# An antibody Fv on a DUF982 protein from Rhizobium

The binder covers a mostly helical surface of its target, a DUF982 domain-containing protein from Rhizobium, possibly represented here by a single domain. Aromatic and aliphatic side chains share this surface with threonines, glycines and acidic glutamates.

Target sequence: MPTSQRDKDFHMLSEAVQAWYRFYEVDPDERASQTLCTAALEFYQEGYKTAEEVSTLLIGTYVGLWSTRVDSPSSAPVH

Starting Fv: VH: EVKLVESGGDLVKPGGSLKLSCAASGFTVSSSWMSWVRQTPDKRLEWVATIDDVNGNTYYPDSVKGRFTISRDNAKNTLYLQIDSLKSEDTAIYFCARTLLITYKVYWGQGTSVTVSS VL: DIVMTQSPATLSVTPGDRVSLSCRASQTVEFLLHWYQQKSHESPRLLIKFASRLSSGIPSRFSGSGSGSDFTLSINSVEPEDVGVYYCQNHFIMQYTFGGGTKLEIK

Folding the sequences together gives this model.
């Protein structure tokens, strides 16, 4: 039996937050996770319904936690 | 009501320094995503600085990096832009902007004019 | 750096015309692109957010399309009040660059 729509939504939002951590190569951080999960849910409520859309929004909106990279983002992501 | 009021624009000589202010009301600057955007005499818009709402990290384009510093004063609820080593190409109207990242609403001030001339 | 290129530089139209303004990014920005309108002696005004979503209070004659690197702002039927300069802005990966603008004027 498929899981509930709430369970599917939770997995999608979790995947989006994990994609953010992978993109910025940052170890999980409690405050960042709280911010990202809240934002992911709010983007979903604004009508962004796939992990791809939500992860793109998170990556573009919340730019890293690494303070030494303020002035030199790559023209292509580094993983 | 969200309001942003820029000040501190002036006529200055090349090589000088200037500090712009953006007094904010209706929201808290210290927890907000804030930017400076300038408009040059040819009407081009140029983003020049951002301070984020997470850890207060700052971001600059290459064209101003090392000369521009965005900062804030929580007690005064005010955003600043320090401009050092002023060049003629820095002549512009400087706008302060607040962005709500999720709903994506942007609030602009009226701008403050900086003229760099010998 | 991500460079945003807008065309045409100037567009002269008659009220009622359907018009399209182009914005091209030098690399993909996904859908993280916004459109602004600036009327004479005013601050910029957000029209379209995230490539295609209409900002609050903006007339439905405005629409946006595209993703990746090619984007279009459309005005279904131009009104005289639409005179101004239109800018696209990238909001991808710590680069918040604007295009050079398209000036819309009435013949």
């Amino acid at each position: 039996m498929p899981t509930s729509q709430r369970d599917k939504d939770f997995h999608m939002l979790s995947e989006a937050v994990q994609a953010w951590y992978r993109f910025y190569e940052v170890d999980p951080d409690e405050r960042a996770s709280q911010t990202l999960c809240t934002a992911a849910l709010e983007f979903y409520q604004e009508g962004y319904k796939t992990a791809e859309e939500v992860s793109t929004l998170l990556i573009g909106t919340y730019v890293g936690l690494w303070s030494t990279r303020v002035d030199s983002p790559s023209s292509a992501p580094v993983h | 009501e969200v309001k942003l009021v820029e000040s501190g624009g002036d006529l200055v000589k090349p090589g000088g320094s200037l500090k712009l202010s953006c007094a904010a009301s209706g929201f808290t600057v210290s927890s907000s995503w804030m930017s400076w955007v300038r408009q040059t005499p040819d009407k081009r818009l140029e983003w020049v600085a951002t301070i984020d709402d997470v850890n207060g990290n700052t971001y600059y384009p290459d064209s101003v990096k090392g000369r521009f510093t965005i900062s804030r004063d929580n007690a005064k609820n005010t955003l600043y832009l320090q401009i050092d080593s002023l060049k003629s190409e820095d002549t512009a109207i400087y706008f302060c902007a607040r962005t709500l990242l999720i709903t994506y609403k942007v609030y602009w001030g009226q701008g403050t004019s900086v003229t760099v001339s010998s | 750096d991500i460079v945003m290129t807008q065309s045409p530089a100037t567009l002269s139209v008659t009220p009622g015309d359907r018009v399209s303004l182009s914005c091209r990014a030098s690399q993909t920005v996904e859908f993280l692109l916004h459109w602004y309108q600036q009327k004479s002696h005013e601050s910029p005004r957000l029209l379209i957010k995230f490539a295609s979503r209409l900002s609050s209070g903006i007339p439905s004659r405005f629409s946006g399309s595209g993703s990746g690197s090619d984007f279009t702002l459309s005005i279904n039927s131009v009104e005289p009040e639409d005179v101004g300069v239109y800018y696209c802005q990238n909001h991808f990966i710590m680069q918040y660059t604007f295009g050079g603008g398209t000036k819309l004027e009435i013949k």

HC and LC mark the binder's heavy and light chains, each numbered sequentially. All structures and outcomes here are model predictions, so experiments might tell a different story. Each round mutates the incumbent, the best design so far, and is compared with it.

## The CDR2 loops and their LC neighbours

Round 1 combines HC Val54 to Asp with LC Ile93 to Leu, and the variant is predicted to bind far more weakly. In the starting design, HC Val54 grazes target Thr35 and Tyr62, while LC Ile93 rests against target Phe23. The variant has no reliable pose. Placing a charge near the interface may be costly, but the pair does not reveal which mutation is responsible.

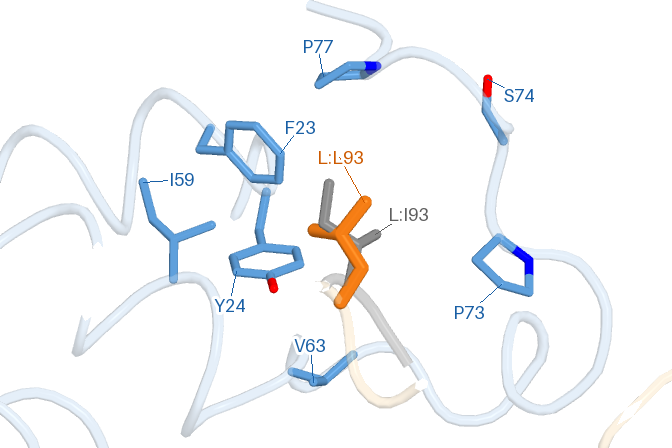
LC Ile93 to Leu is overlaid on the earlier pose near target Phe23, Ile59 and Val63, with the old side chain gray, the new one orange and target residues blue. Dashes in these pictures mark polar contacts in a single prediction; the discussion ignores those that don't recur across predictions.

Round 2, LC Phe31 to Gly with LC Arg53 to Ile, is predicted to be severely damaging. LC Phe31 lies across target Glu53, Thr56 and Leu57, and LC Arg53 leans on target Tyr48. Glycine removes the ring entirely, while isoleucine gives up arginine's reach and charge. Either loss could explain why the model cannot settle on a pose, and the starting design remains the incumbent.

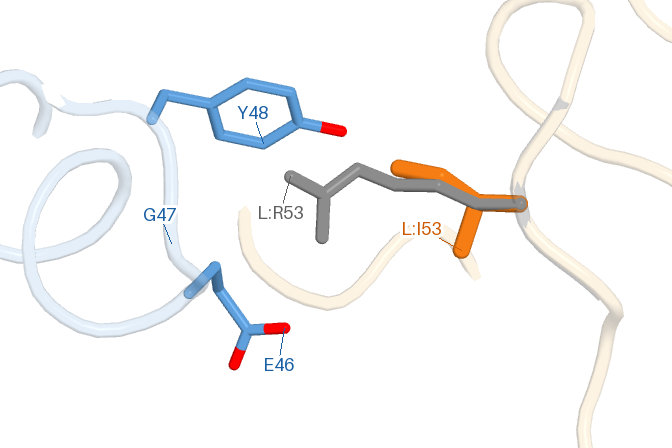
LC Arg53 to Ile is overlaid on the earlier pose beside target Glu46, Gly47 and Tyr48.

## LC CDR3

With LC Phe92 to Tyr and LC Met94 to Gln in round 3, the modelled interaction gets stronger. LC Phe92 has no steady partner, whereas the tyrosine just brushes target Phe23. The glutamine keeps methionine's packing against target Val63, and HC Val54 gains contact with target Ser67. Both new side chains are more polar, which may suit partly exposed positions, though neither can take the credit alone. Both are carried forward.

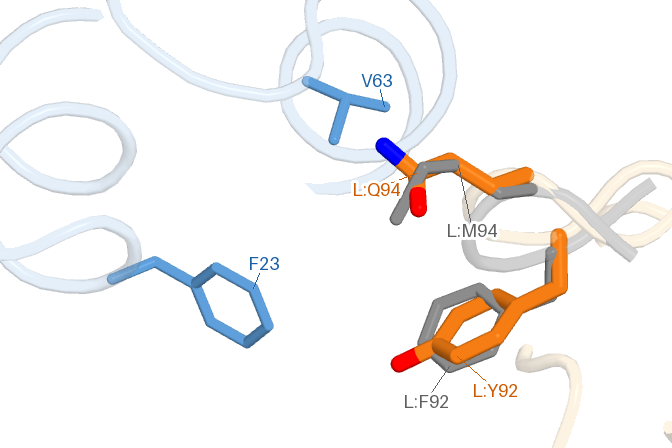
LC Met94 to Gln and LC Phe92 to Tyr appear near target Phe23 and Val63, with the old binder laid onto the new pose.

Round 4 pairs LC His91 to Ser with LC Ile93 to Leu, and this design is predicted to bind more tightly. The histidine makes no steady contact; the serine lightly touches target Gly60. LC Ile93 packs against target Phe23, Ile59 and Val63, while the leucine keeps Val63 and forms a backbone-to-backbone hydrogen bond with Gly60.

The pose shifts, bringing LC Tyr92 onto target Gly60 and letting LC Gln94 hydrogen-bond to the backbone of target Thr61, although HC Asn55 loses its bond to the backbone of target Trp66. Glycine leaves the main chain accessible, and the reshaped loop plausibly exploits that opening. The pair enters the incumbent, showing that LC Leu93, also present in round 1, can work in a different setting.

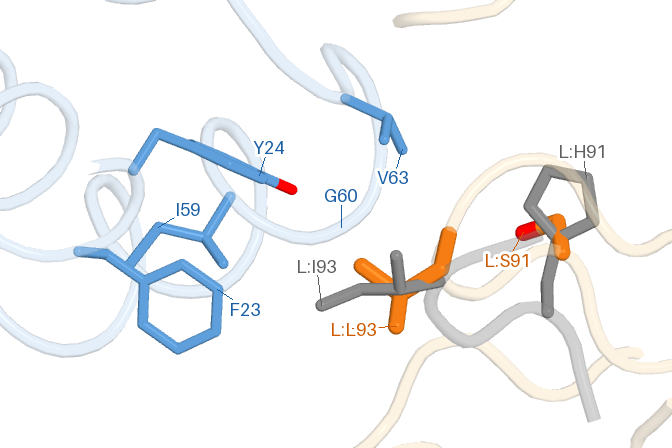
LC Ile93 to Leu and LC His91 to Ser are shown with target Phe23, Ile59, Gly60 and Val63.

LC Leu93 to Met, in round 5, is predicted to be tolerated, with no clear gain. Methionine retains the backbone bond to target Gly60 and the packing on Val63, and it also reaches Phe23. A main-chain bond can survive a side-chain swap, which may explain the similar result. Leucine stays.

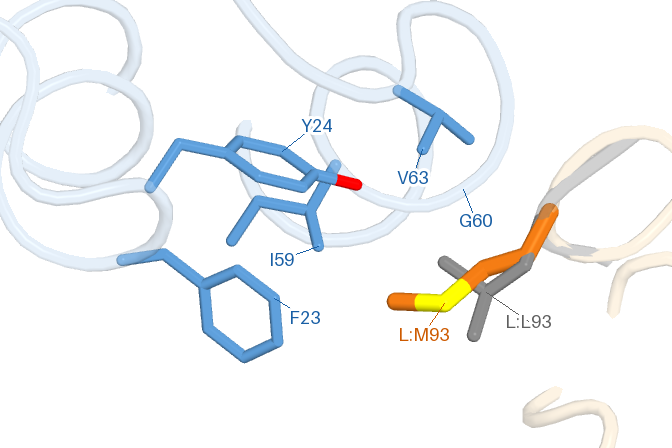
LC Leu93 to Met is shown among target Phe23, Ile59, Gly60 and Val63.

## Across the target's helical face

Round 6 tries LC Phe31 to Trp, and the modelled interaction gets weaker. Both rings cover target Glu53, Thr56 and Leu57, so the contacts do not explain the difference. The larger indole may simply fit this patch less comfortably.

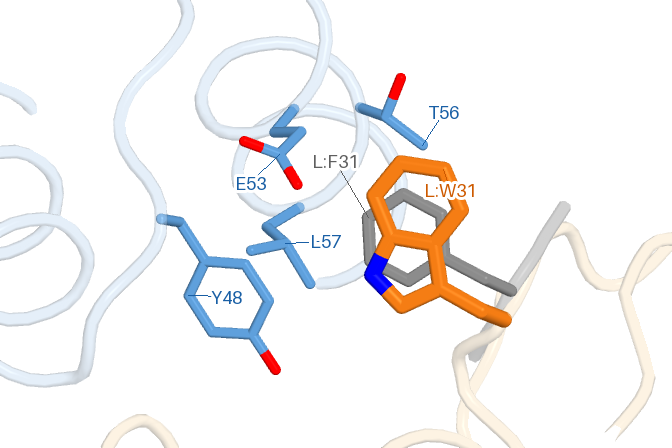
LC Phe31 to Trp is shown against target Glu53, Thr56 and Leu57.

In round 7, HC Ile102 to Glu leaves predicted binding about the same. This CDR3 isoleucine packs against target Ala39, Glu42 and Phe43. Glutamate keeps those partners and hydrogen-bonds to target Tyr62, which HC Val54 now also contacts. However, its negative charge sits close to target Glu42. The new bond and the repulsion may roughly cancel, and isoleucine is retained.

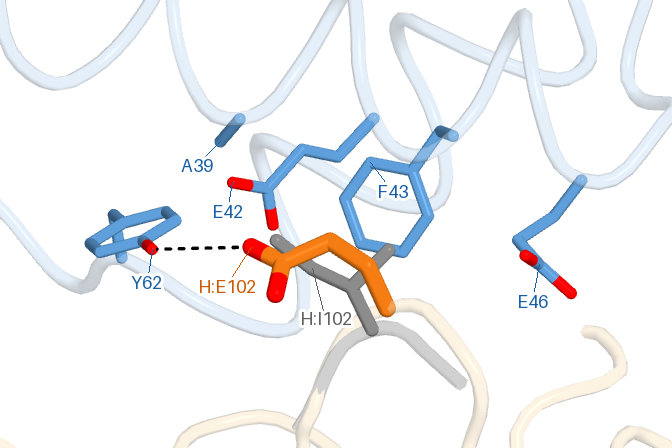
HC Ile102 to Glu is shown with target Ala39, Glu42, Phe43 and Tyr62.

The mutation in round 8, LC Phe50 to Arg, is predicted to be neutral. This CDR2 phenylalanine lies against target Tyr48 and Leu57. Arginine preserves both contacts and adds a hydrogen bond to Tyr48; elsewhere, HC Asn55 meets target Arg69 and LC Leu93 meets target Ile59. Arginine's long stem and flat tip can apparently stand in for a ring, but the incumbent keeps phenylalanine.

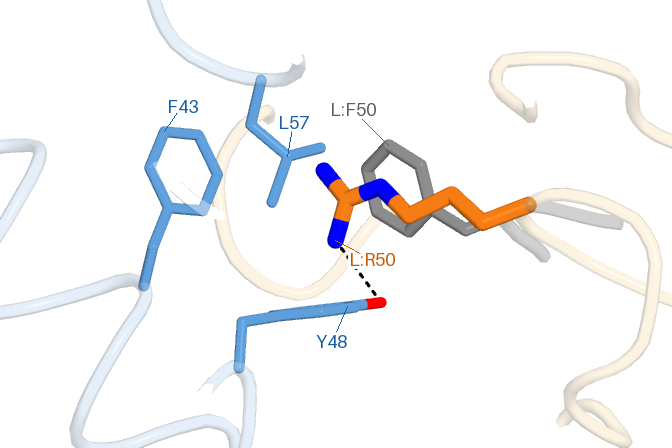
LC Phe50 to Arg is shown beside target Phe43, Tyr48 and Leu57.

Round 9 brings HC Tyr59 to Pro together with LC Leu93 to Tyr, a combination predicted to bind more weakly. Proline gives up the HC tyrosine's packing on target Trp66. LC Tyr93 keeps the links to target Gly60 and Val63 and adds Phe23 and Tyr24. HC Val54 picks up target Thr35 and Trp66, and HC Asn55 also meets Trp66, but LC Gln94 loses its bond to the target Thr61 backbone. The losses may outweigh the added packing, although the two mutations cannot be judged separately.

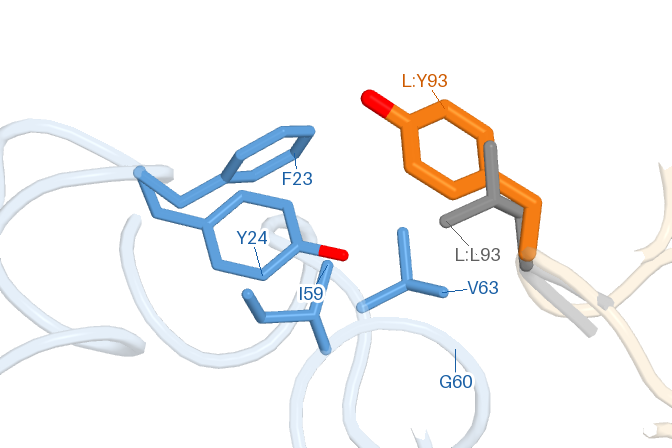
LC Leu93 to Tyr is shown with target Phe23, Tyr24, Gly60 and Val63.

For round 10, LC Phe50 to Leu, the modelled interaction gets much weaker. The ring's contacts with target Tyr48 and Leu57 give way to an unresolved pose. Leucine is hydrophobic, yet shorter than phenylalanine or arginine and without a flat face, so shape and reach seem to matter here.

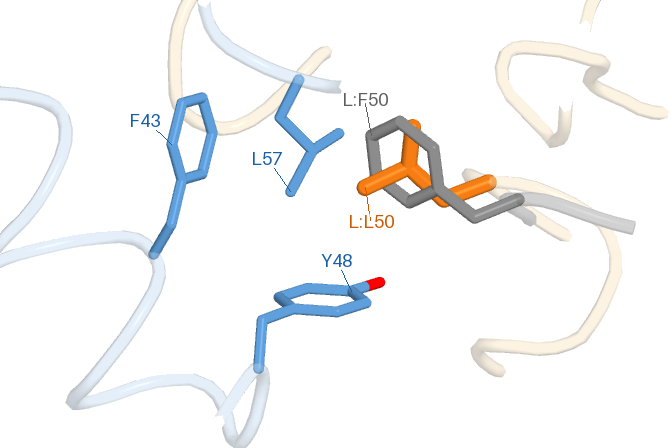
LC Phe50 to Leu is shown near target Phe43, Tyr48 and Leu57.

Round 11 makes HC Ile102 to Leu and LC Arg53 to Gly, and is predicted to be highly damaging. In the incumbent, LC Arg53 packs against target Tyr48 and hydrogen-bonds to it and to the backbones of target Glu46 and Gly47. Glycine can supply none of this, while leucine alters the shape presented to target Ala39, Glu42 and Phe43. No dependable pose emerges. Losing the arginine is a plausible cause, but it is not isolated.

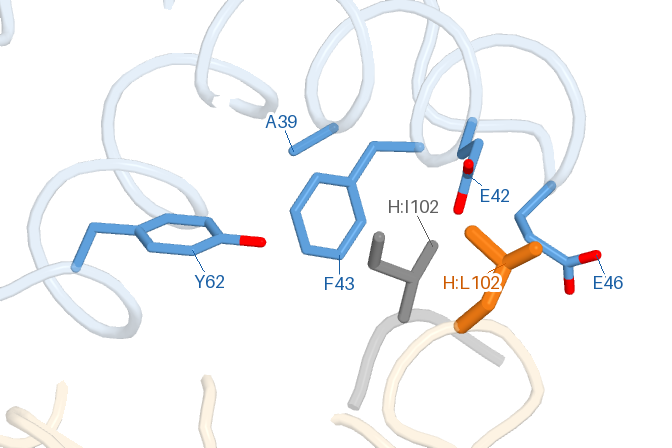
HC Ile102 to Leu is overlaid on the earlier pose near target Ala39, Glu42 and Phe43.

LC Phe50 to Ile follows in round 12, and this variant is predicted to bind much more weakly. The model finds no convincing arrangement to replace the packing on target Tyr48 and Leu57. Taken with leucine and arginine, the result suggests that this site prefers an extended, flat-ended side chain to a compact, branched one.

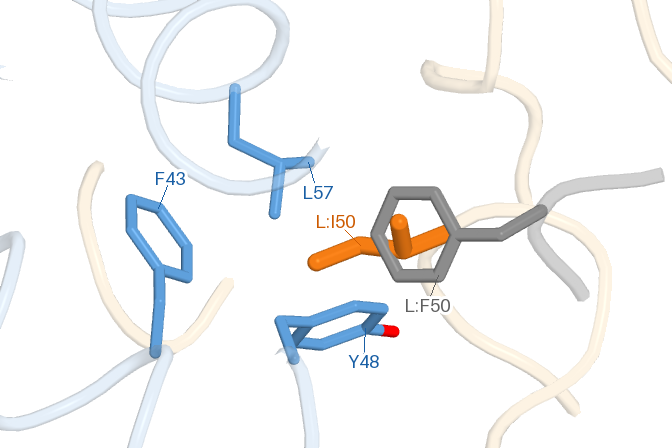
LC Phe50 to Ile is shown alongside target Phe43, Tyr48 and Leu57.

In round 13, HC Ile102 to Tyr and LC Phe31 to Tyr make the modelled interaction far weaker. The first introduces a ring where isoleucine meets target Ala39, Glu42 and Phe43; the second adds a hydroxyl to the ring covering target Glu53, Thr56 and Leu57. Crowding at either site is possible, but without a trustworthy pose the cause remains open.

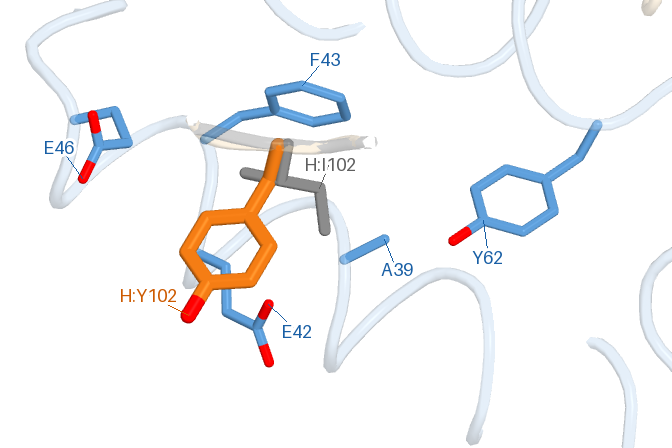
HC Ile102 to Tyr is overlaid on the earlier pose by target Ala39, Glu42, Phe43 and Tyr62.

## HC CDR2, HC CDR3 and the LC loops opposite

Round 14, HC Thr58 to Arg with LC Tyr92 to Leu, is predicted to be very damaging. HC Thr58 has no steady target contact, whereas LC Tyr92 lies over target Gly60. The variant cannot be placed with confidence. A ring may cover the flat surface at a glycine better than leucine does, though the added HC charge could also contribute.

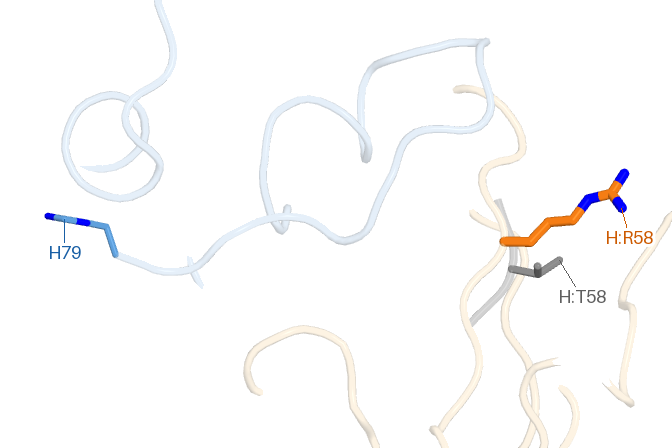
HC Thr58 to Arg is shown with target His79.

Round 15 joins HC Ile102 to Leu with LC Tyr92 to His, and the design is predicted to bind far more weakly. The original residues meet target Ala39, Glu42 and Phe43 on one side and Gly60 on the other; the variant's pose is uncertain. Histidine's smaller, more polar ring may cover Gly60 poorly, but the leucine confounds that reading.

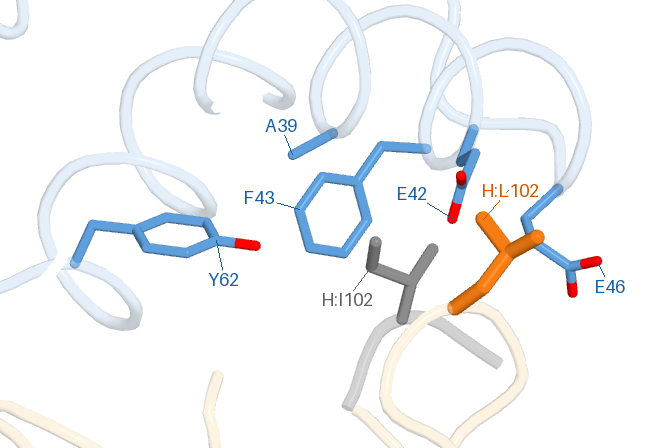
HC Ile102 to Leu is laid onto the earlier pose beside target Ala39, Glu42 and Phe43.

With HC Thr58 to Lys and LC Glu30 to Asp in round 16, the modelled interaction weakens sharply. Neither threonine nor lysine holds a steady target contact, and both acids pack against target Thr56. The contacts leave this large drop unexplained.

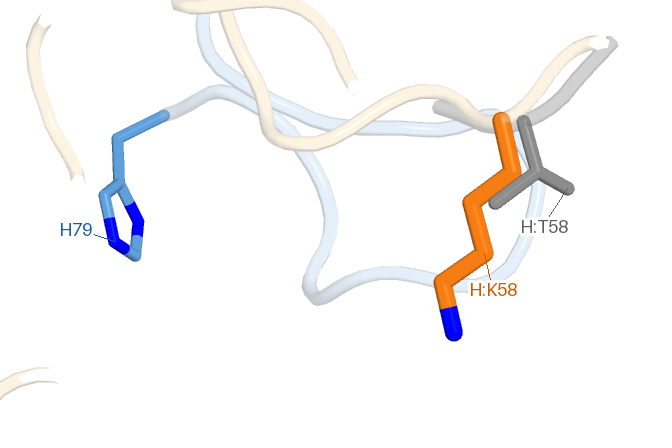
HC Thr58 to Lys is shown with target His79.

Round 17 tests HC Ile102 to Leu alone, which is predicted to be damaging. Leucine still meets target Ala39, Glu42 and Phe43, so any explanation lies in finer fit, perhaps its differently placed branch. The drop is milder than in rounds 11 and 15, suggesting that LC Arg53 to Gly and LC Tyr92 to His each add a cost in those pairs.

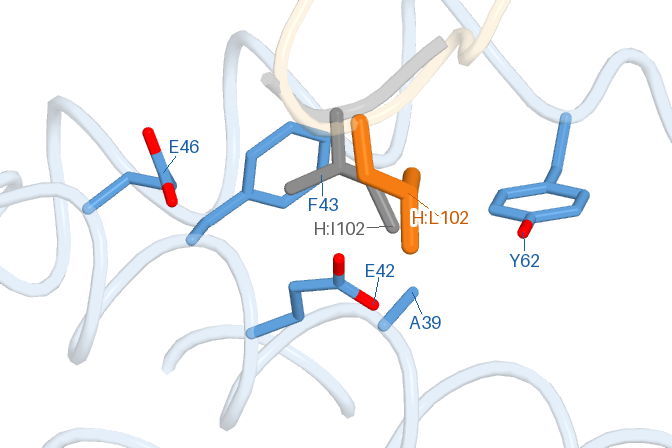
HC Ile102 to Leu is shown against target Ala39, Glu42 and Phe43.

In round 18, HC Leu101 to Val is predicted to be advantageous. Both side chains pack on target Thr61, but the pose shifts: HC Trp33 in CDR1 gains contact with target Thr61 and Tyr62, and HC Val54 also meets Tyr62. The shorter side chain probably lets neighbouring loops settle closer. Valine is carried forward.

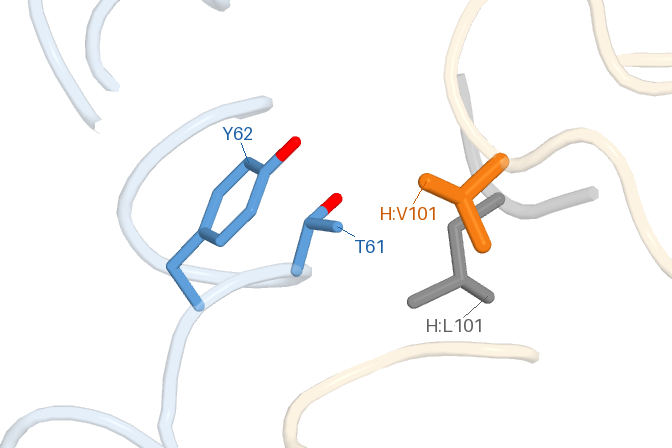
HC Leu101 to Val is shown next to target Thr61 and Tyr62.

## The whole interface

The round 18 design is the overall best, with a confidently modelled interface, and is predicted to bind far more tightly than the start. It carries HC Val101 and LC Ser91, Tyr92, Leu93 and Gln94.

Final Fv: VH: EVKLVESGGDLVKPGGSLKLSCAASGFTVSSSWMSWVRQTPDKRLEWVATIDDVNGNTYYPDSVKGRFTISRDNAKNTLYLQIDSLKSEDTAIYFCARTLVITYKVYWGQGTSVTVSS VL: DIVMTQSPATLSVTPGDRVSLSCRASQTVEFLLHWYQQKSHESPRLLIKFASRLSSGIPSRFSGSGSGSDFTLSINSVEPEDVGVYYCQNSYLQQYTFGGGTKLEIK

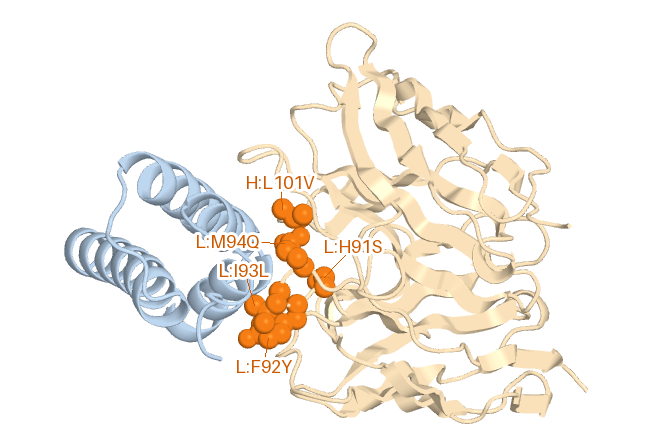
The whole final complex shows the target in pale blue, the binder in pale orange and side chains that differ from the start as orange spheres.

The predictions favor a close approach to the target from Ile59 to Val63. LC Tyr92 covers target Gly60, leucine or methionine at LC 93 combines a backbone bond to Gly60 with packing on Val63, and LC Gln94 bonds to the Thr61 backbone, in a loop that also carries the small LC Ser91. A compact valine at HC 101 accompanies packing by HC Trp33 and Val54 on target Tyr62.

Around target Thr56, Leu57 and Tyr48, they favor phenylalanine at LC 31 and phenylalanine or arginine at LC 50, with LC Glu30 and Leu32 packing alongside. LC Arg53 appears worth keeping for its hydrogen bonds, although it is never mutated alone. Against target Ala39, Glu42 and Phe43, HC 102 accepts isoleucine or glutamate, while HC Thr103 rests on target Glu46.

The clearest choices to avoid are leucine or isoleucine at LC 50, tryptophan at LC 31 and leucine at HC 102. Replacing LC Tyr92, making HC 54 acidic or making HC 58 basic looks risky on the evidence of paired mutations only. Across this surface, the predictions favor well-fitted shapes and access to the target's backbone over added bulk.